# Side-chain swaps in a minibinder against ParB

The target was the Bacillus chromosome partitioning protein ParB, possibly a single domain of it. Its site combined helices and loops, with acidic, basic and nonpolar patches.

Target sequence: MNSFFIDIFKVQPSQLFLNNDKIMRLQQTFSPPVFALHTPLPIKQLDDKIIFTDGHTRAYLYWQANIKEIPVYWDDDPLHYDLYKLCVDWCLTEQVFHIGHLQHRILPHSQYETQWIKRCRDAEKSLTNYTLF

Starting binder, 89 residues: QFLFDLSKFTSPEDFKFVKRNAMKALKALDNGDKSNYLIYLDKIRRRINLRFPYDDDDDEDIDVPNVTKEDVKELVKEVKELYKEKYLQ

Structure prediction before any mutation:
């Protein structure tokens, strides 16, 4: 498996919010200029878009540091198509097209749990197809 | 172990996935390929955590950069033993 660099603005988020507690915790150890110390971020093709499948907090810290090209790898794990599609569609509806658009969507932990995690969990219960991509 | 809790796995595919990626991590480390070592460990972390896929960067419970070669070797041993106990005679 090979890592490579991608324009941070070409990757579509699959989360609508960020958790401030995670940001604060990762800022203590995350050093964006030293790429060899950090795991490349997983990306995947979803329809006509390249999305993050994990690592939105780390991607945000790259953006905050003005790092335009970030280390990534193709996530080859099978993932639930309808679930990721739903999350991406929510981002598109709210005009979240790249990680920098999450700068005003950073929530305290308790609000992150109720406004993001519970929202996703409740919506997942209504999904009827379990296609993998 | 502290790093990798396999107790929630319910299928042979979970154990095979972890074993495959742990072996790839060891090979990457032997080749001096730190980037792929971290990728394979992150894939293991993501599989074991069994969290909602929309709750990302929950890796503070596993300190991936501090995982040692010996930790990964012990993980391989543990996976083989559990697989044998559950699925082989």
């Amino acid at each position: 498996m090979n890592s490579f660099f991608i324009d941070i603005f070409k990757v579509q988020p699959s989360q609508l919010f960020l958790n401030n507690d995670k940001i604060m915790r990762l800022q203590q150890t995350f050093s964006p200029p030293v790429f060899a110390l950090h795991t490349p971020l997983p990306i995947k093709q979803l329809d006509d878009k390249i999305i993050f499948t994990d690592g939105h907090t780390r991607a945000y810290l790259y953006w905050q540091a003005n790092i335009k090209e970030i280390p990534v790898y193709w996530d080859d794990d099978p993932l639930h198509y309808d679930l990721y599609k739903l999350c991406v569609d929510w981002c598109l509806t709210e005009q979240v097209f790249h990680i920098g658009h999450l700068q005003h969507r950073i929530l305290p932990h308790s609000q992150y749990e109720t406004q993001w995690i519970k929202r996703c969990r409740d919506a997942e219960k209504s999904l009827t197809n379990y296609t993998l991509f | 172990q502290f790093l990798f809790d396999l107790s929630k796995f319910t299928s042979p595919e979970d154990f095979k996935f972890v074993k495959r990626n742990a072996m790839k991590a060891l090979k990457a480390l032997d080749n001096g390929d730190k980037s792929n070592y971290l990728i394979y460990l992150d894939k293991i972390r993501r599989r074991i955590n069994l969290r909602f896929p929309y709750d990302d960067d929950d890796d503070e419970d596993i300190d991936v950069p501090n995982v040692t070669k010996e930790d990964v070797k012990e993980l391989v041993k543990e996976v083989k033993e559990l697989y044998k106990e559950k699925y082989l005679q």

All structures and binding effects described here were computed, and none was measured. Each design was compared with the baseline, the best binder up to that point, and a swap was carried forward only where stated.

## 1. Aspartate 57 to tryptophan

Should the binder carry aspartate 57 to tryptophan, its affinity was predicted to hold steady. This loop aspartate had hydrogen-bonded to target Thr57 and paired with Arg58, whereas tryptophan only grazed the target. Relief of repulsion from target Asp54 may have offset the losses.

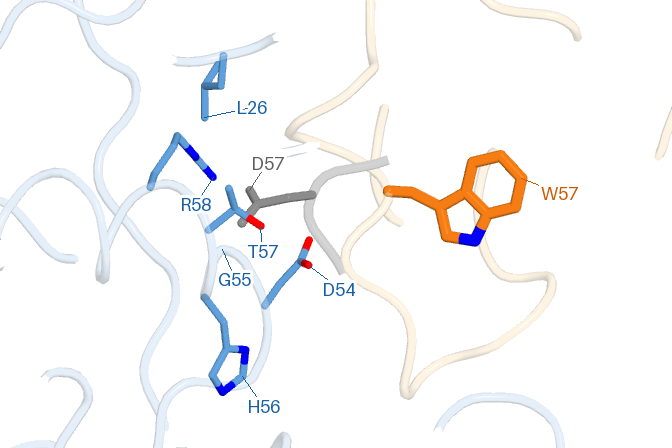
Aspartate 57 (gray) to tryptophan (orange), with target residues including Asp54, Thr57 and Arg58 in blue. Each close-up shows one of several predicted models, with close polar atoms joined by dashes; the text goes by what most predictions agree on, which may be fewer bonds.

## 2. Isoleucine 39 to tyrosine

When isoleucine 39 was swapped to tyrosine, predicted affinity fell sharply. From helix 2, isoleucine had nestled against target Met1, Ser3, Pro40 and Tyr73. With tyrosine the binder could not be placed reliably, suggesting that the ring was too large for this niche.

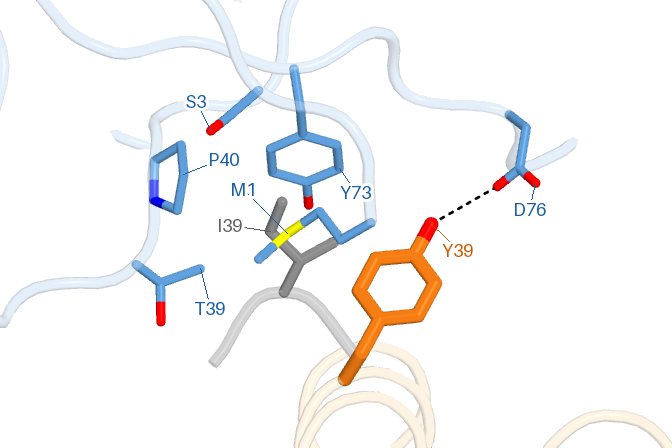
Isoleucine 39 to tyrosine, with target Met1, Pro40 and Tyr73.

## 3. Phenylalanine 52 to tryptophan

Phenylalanine 52 to tryptophan was flagged as probably indistinguishable from the baseline in predicted affinity. This loop position lost its packing against target Arg121. New links from binder Arg46 to target Thr53 and binder Arg51 to target Glu113 may have compensated.

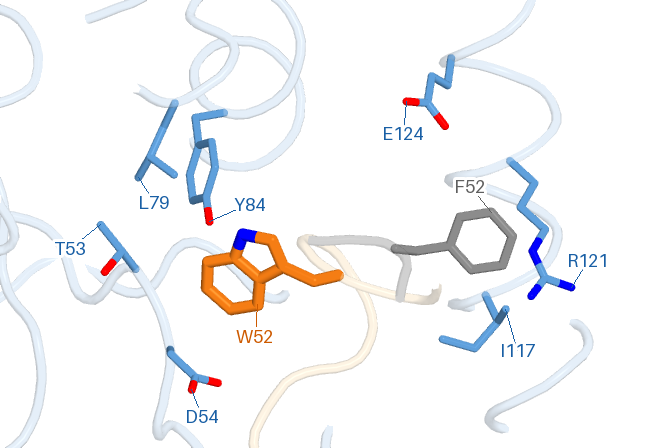
Phenylalanine 52 to tryptophan, with target Leu79, Tyr84 and Arg121.

## 4. Phenylalanine 17 to tyrosine

It was phenylalanine 17 to tyrosine that came next, and the design was predicted to bind as tightly as the baseline. Either ring, projecting from helix 1, rested on target Asp77. The hydroxyl added a hydrogen bond there, perhaps worth no more than the bonds to water it replaced.

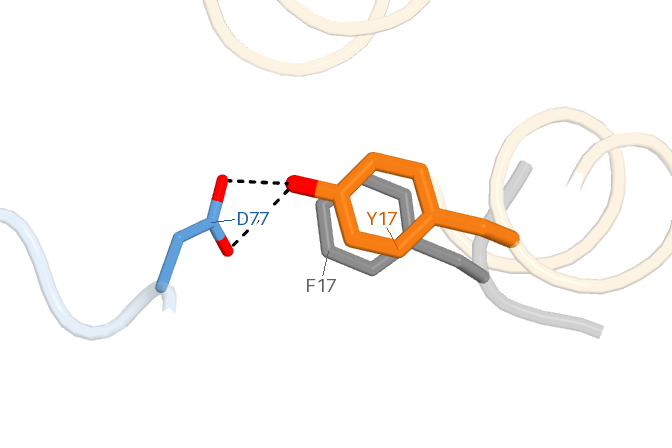
Phenylalanine 17 to tyrosine, with target Asp77.

## 5. Tyrosine 40 to phenylalanine

Should the binder carry tyrosine 40 to phenylalanine, its affinity was expected to stay level. Tyrosine in helix 2 had leaned on target Met1, while phenylalanine found no lasting contact, so that packing apparently mattered little.

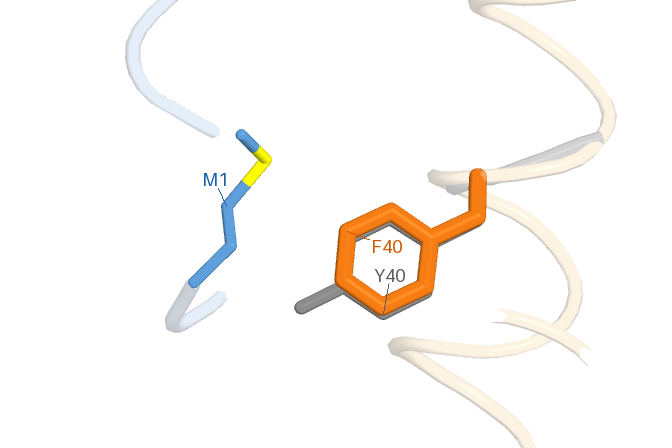
Tyrosine 40 to phenylalanine, with target Met1.

## 6. Phenylalanine 52 to serine

When phenylalanine 52 was swapped to serine, modelled affinity held. Contact with target Arg121 again disappeared. Since both larger and smaller residues were tolerated, this side chain seemed to contribute little in this baseline.

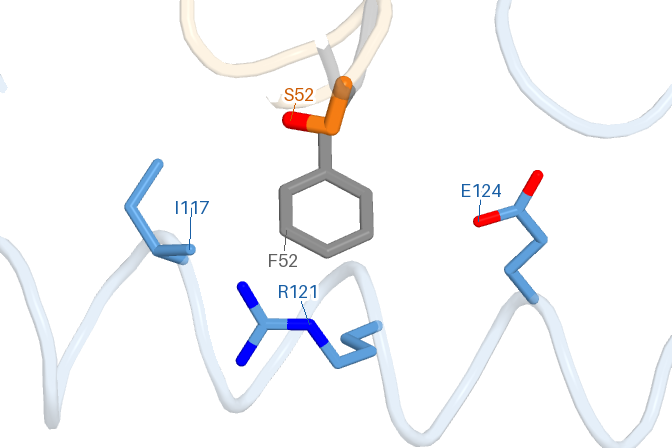
Phenylalanine 52 to serine, with target Ile117, Arg121 and Glu124.

## 7. Arginine 46 to tyrosine

Arginine 46 to tyrosine was flagged in the prediction as far looser than the baseline. Arginine had reached from helix 2 to lie against target Pro42 and form salt bridges with Asp54 and Asp75. Tyrosine left no dependable complex, plausibly because a neutral ring could not complement this acidic patch.

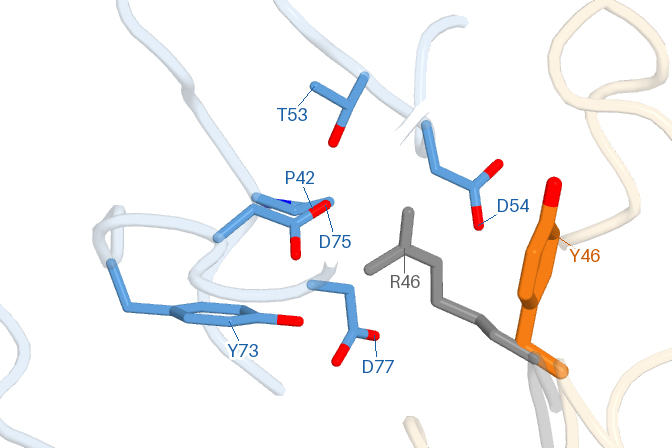
Arginine 46 to tyrosine, with target Pro42, Asp54 and Asp75.

## 8. Aspartate 56 to glutamine

The swap evaluated was aspartate 56 to glutamine, and predicted binding matched the baseline. The loop aspartate had hydrogen-bonded to target Gly55 and His56, and through its backbone to Gln15 and Lys22. Glutamine merely brushed the target, around Gln15 and Tyr84. The contacts did not explain why this cost so little.

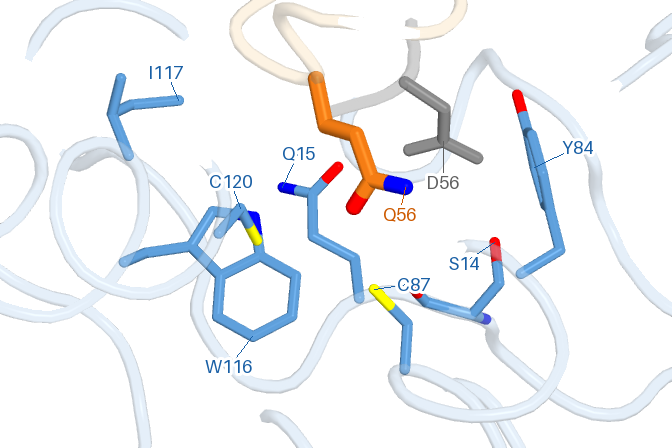
Aspartate 56 to glutamine, with the old binder laid onto the new pose near target Ser14, Gln15 and Tyr84.

## 9. Aspartate 42 to serine

Should the binder carry aspartate 42 to serine, its affinity was predicted to rise. Aspartate in helix 2 had pressed against target Thr39, close to the like charge of target Asp54. Serine only skimmed Thr39, probably easing crowding, repulsion or both.

Other contacts shifted too. Binder Arg45 lost its salt bridge to target Asp54 but escaped the like charge of target Arg58. Binder Arg46 gained a bridge to target Asp77, and binder Asp58 reached target Leu26 and Thr57. This design became the baseline.

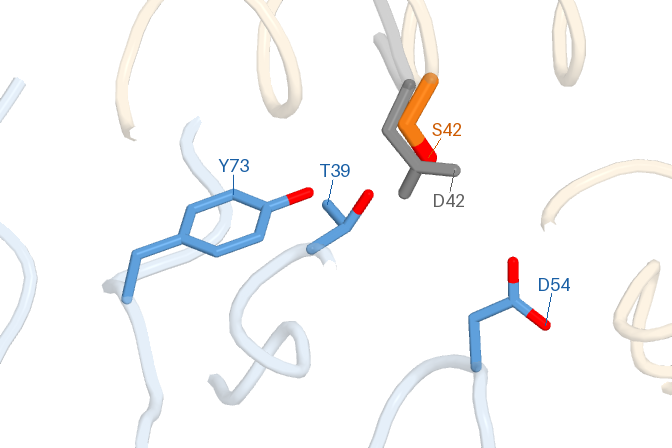
Aspartate 42 to serine, with target Thr39, Asp54 and Tyr73.

## 10. Arginine 46 to histidine

When arginine 46 was swapped to histidine, predicted affinity fell. Salt bridges to target Asp75 and Asp77 gave way to packing and a hydrogen bond with target Asp54. Histidine is shorter and mostly neutral, so this result, like tyrosine's, suggested a need for a long, positive side chain.

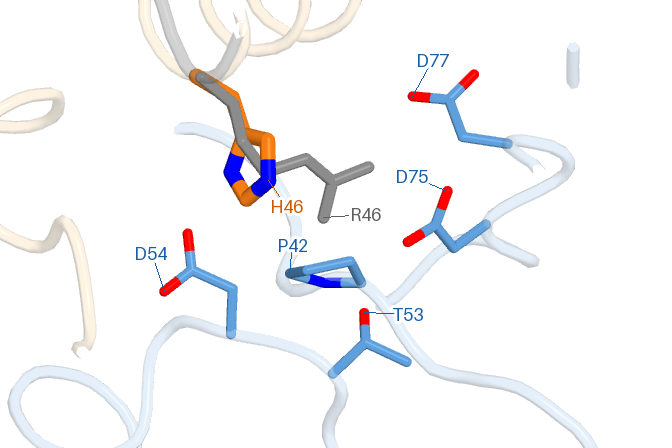
Arginine 46 to histidine, with target Asp54, Asp75 and Asp77.

## 11. Leucine 38 to glutamine

Leucine 38 to glutamine was flagged as probably looser than the baseline in modelled binding. Both helix 2 residues touched target Thr39, but a polar amide may have suited that spot less well. Binder Ile62 also lost contact with target Leu26, and binder Asp58 its hydrogen bond to the target's Thr57 backbone.

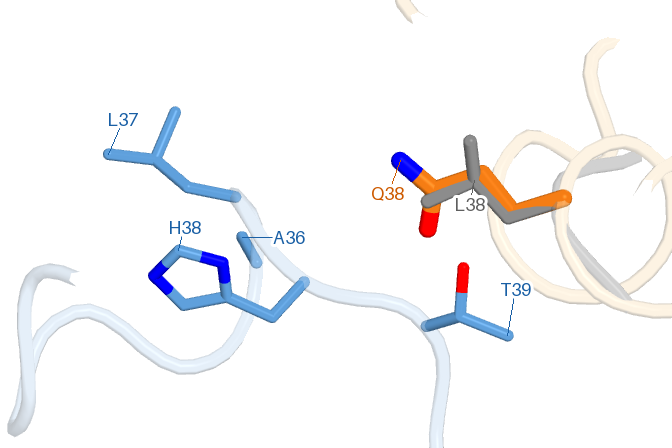
Leucine 38 to glutamine, with target Leu37, His38 and Thr39.

## 12. Tyrosine 54 to leucine

It was tyrosine 54 to leucine that was evaluated, and the design was predicted to equal the baseline. Leucine gave up the hydrogen bond to target Glu124 but stayed among target Leu83, Trp116 and Cys120, keeping the loop's backbone bond to Trp116. Nonpolar bulk appeared sufficient.

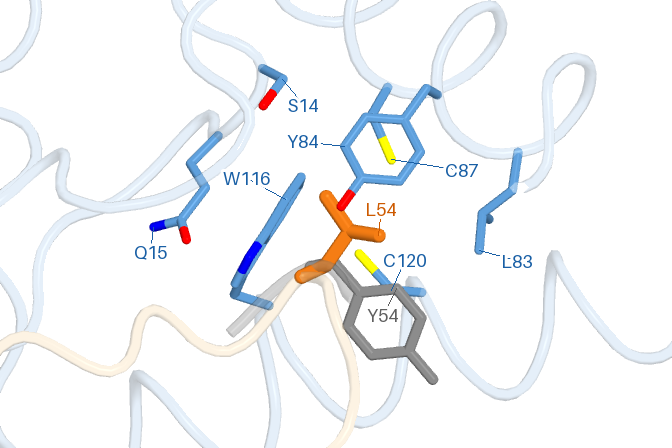
Tyrosine 54 to leucine, with target Leu83, Trp116 and Cys120.

## 13. Serine 42 to asparagine

Should the binder carry serine 42 to asparagine, its affinity was expected to fall. Asparagine restored the packing against target Thr39 seen with aspartate. Being neutral yet similar in size to aspartate, it suggested that serine's advantage lay at least partly in being small.

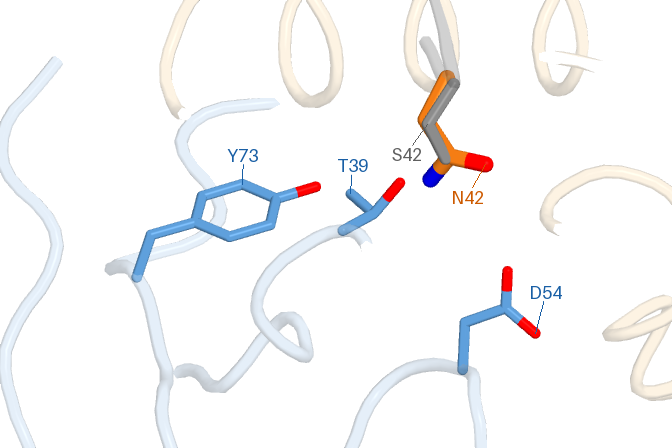
Serine 42 to asparagine, with target Thr39, Asp54 and Tyr73.

## 14. Asparagine 36 to tyrosine

When asparagine 36 was swapped to tyrosine, computed affinity dropped steeply. This helix 2 asparagine had lain against target Met1 and hydrogen-bonded to its backbone. No convincing binding arrangement remained, perhaps because the ring could not fit against the end of the target chain.

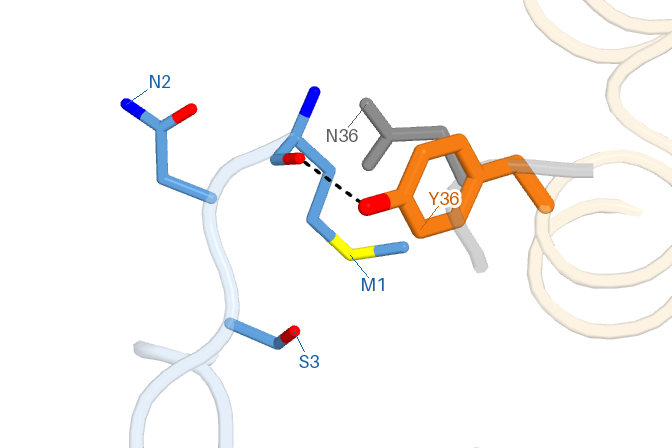
Asparagine 36 to tyrosine, with target Met1, Asn2 and Ser3.

## 15. Arginine 51 to asparagine

Arginine 51 to asparagine was flagged as probably tighter than the baseline in predicted binding. The loop arginine had by now paired with target Asp54, whereas asparagine only grazed target Arg121. However, binder Phe52 settled against target Asp54 and Leu79, and binder Tyr54 against target Glu124. Better seating of the loop may have outweighed the lost salt bridge. The swap joined Ser42 in the baseline.

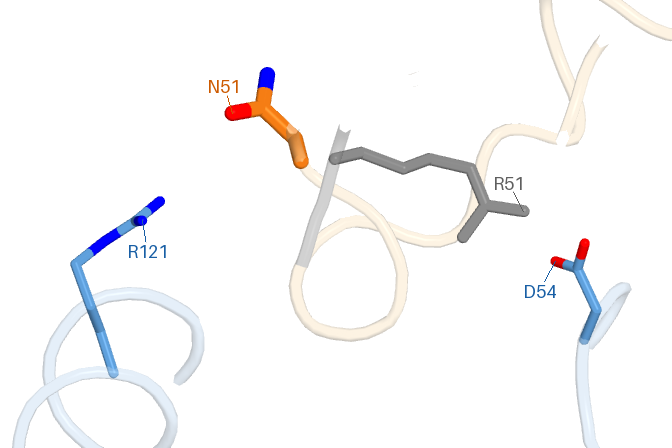
Arginine 51 to asparagine, with target Asp54 and Arg121.

## 16. Proline 53 to methionine

The swap evaluated was proline 53 to methionine, and the design was predicted to bind more loosely than the baseline. Methionine kept proline's contacts with target Leu83 and Tyr84 and added His80. Yet binder Phe52 lost its packing on target Asp54, as did binder Tyr54 on target Glu124. Proline's rigidity may have held these loop neighbors in place.

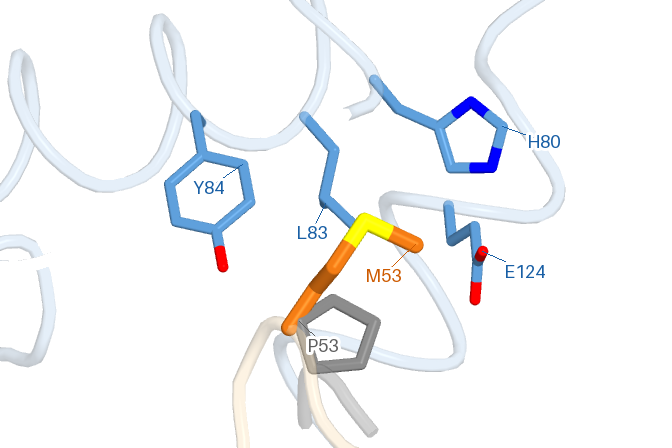
Proline 53 to methionine, with target His80, Leu83 and Tyr84.

## 17. Phenylalanine 17 to tyrosine

Should the updated baseline carry phenylalanine 17 to tyrosine, its affinity was predicted to hold steady. As before, the hydroxyl hydrogen-bonded to target Asp77 without evident benefit.

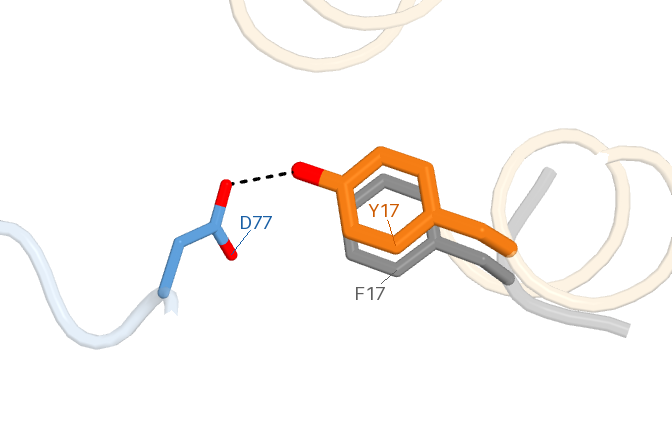
Phenylalanine 17 to tyrosine, with target Asp77.

## 18. Aspartate 56 to glutamate

When aspartate 56 was swapped to glutamate, predicted affinity rose. Glutamate preserved the hydrogen bonds to target Gly55 and His56 and added packing against both. Salt bridges also formed from binder Arg46 to target Asp54 and binder Asp58 to target Lys22. Glutamine, of similar length, had brought no gain on an earlier baseline, so reach and charge probably worked together. The swap was carried forward.

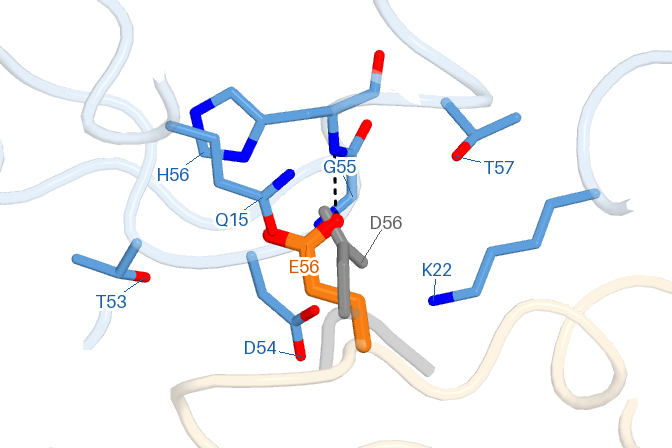
Aspartate 56 to glutamate, with target Gln15, Lys22, Gly55 and His56.

## 19. Aspartate 59 to tryptophan

Aspartate 59 to tryptophan was flagged as probably looser than the baseline in computed binding. Aspartate in helix 3 had paired with target Arg25, while tryptophan found no stable partner. The salt bridges just gained by binder Arg46 and Asp58 also vanished, suggesting that this pair helped steady the wider interface.

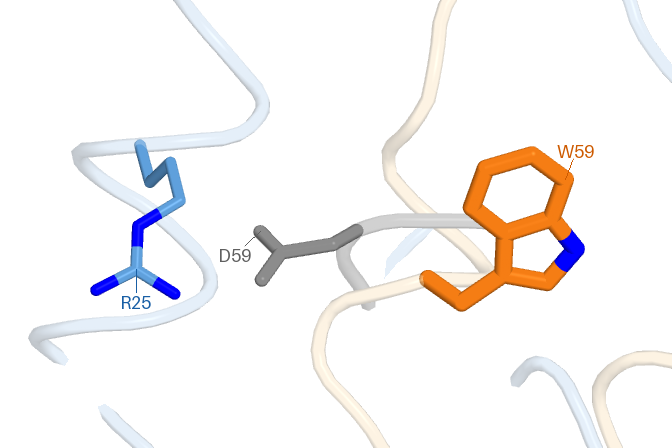
Aspartate 59 to tryptophan, with target Arg25.

## What the target wanted

The best binder was design 18, which combined aspartate 42 to serine, arginine 51 to asparagine and aspartate 56 to glutamate. It was predicted to bind far better than the start, through a confidently modelled interface.

Final sequence: QFLFDLSKFTSPEDFKFVKRNAMKALKALDNGDKSNYLIYLSKIRRRINLNFPYDEDDDEDIDVPNVTKEDVKELVKEVKELYKEKYLQ

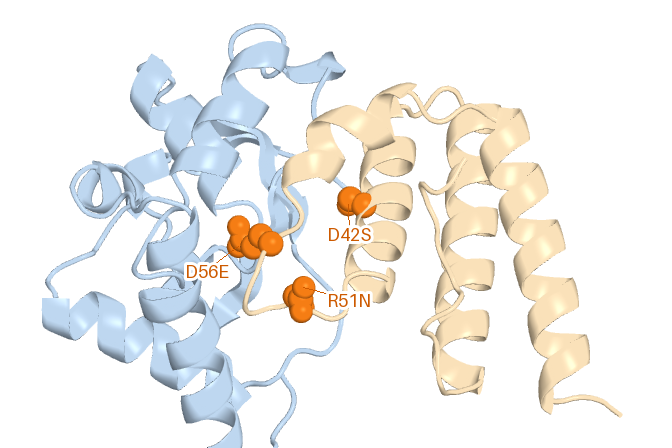
The final complex, with the target pale blue, the binder pale orange and side chains differing from the start as orange spheres.

Along binder helix 2, the predictions favored Asn36 and Ile39 near target Met1, nonpolar Leu38 against target Thr39, and a small residue at 42. They also favored long, positive Arg46, which with binder Lys43 faced the target's acidic stretch from Asp75 to Asp77.

In the following loop and helix 3, they favored asparagine over arginine at 51, rigid Pro53, and tyrosine or leucine at 54 against target Leu83 and Cys120. Acidic residues completed the modelled interface, notably Glu56 at target Gly55 and His56, and Asp59 at target Arg25.

The predictions argued most strongly against tyrosine at binder positions 36, 39 and 46, and also against giving up the charges at 46 and 59. No swap to a larger aromatic residue improved predicted binding.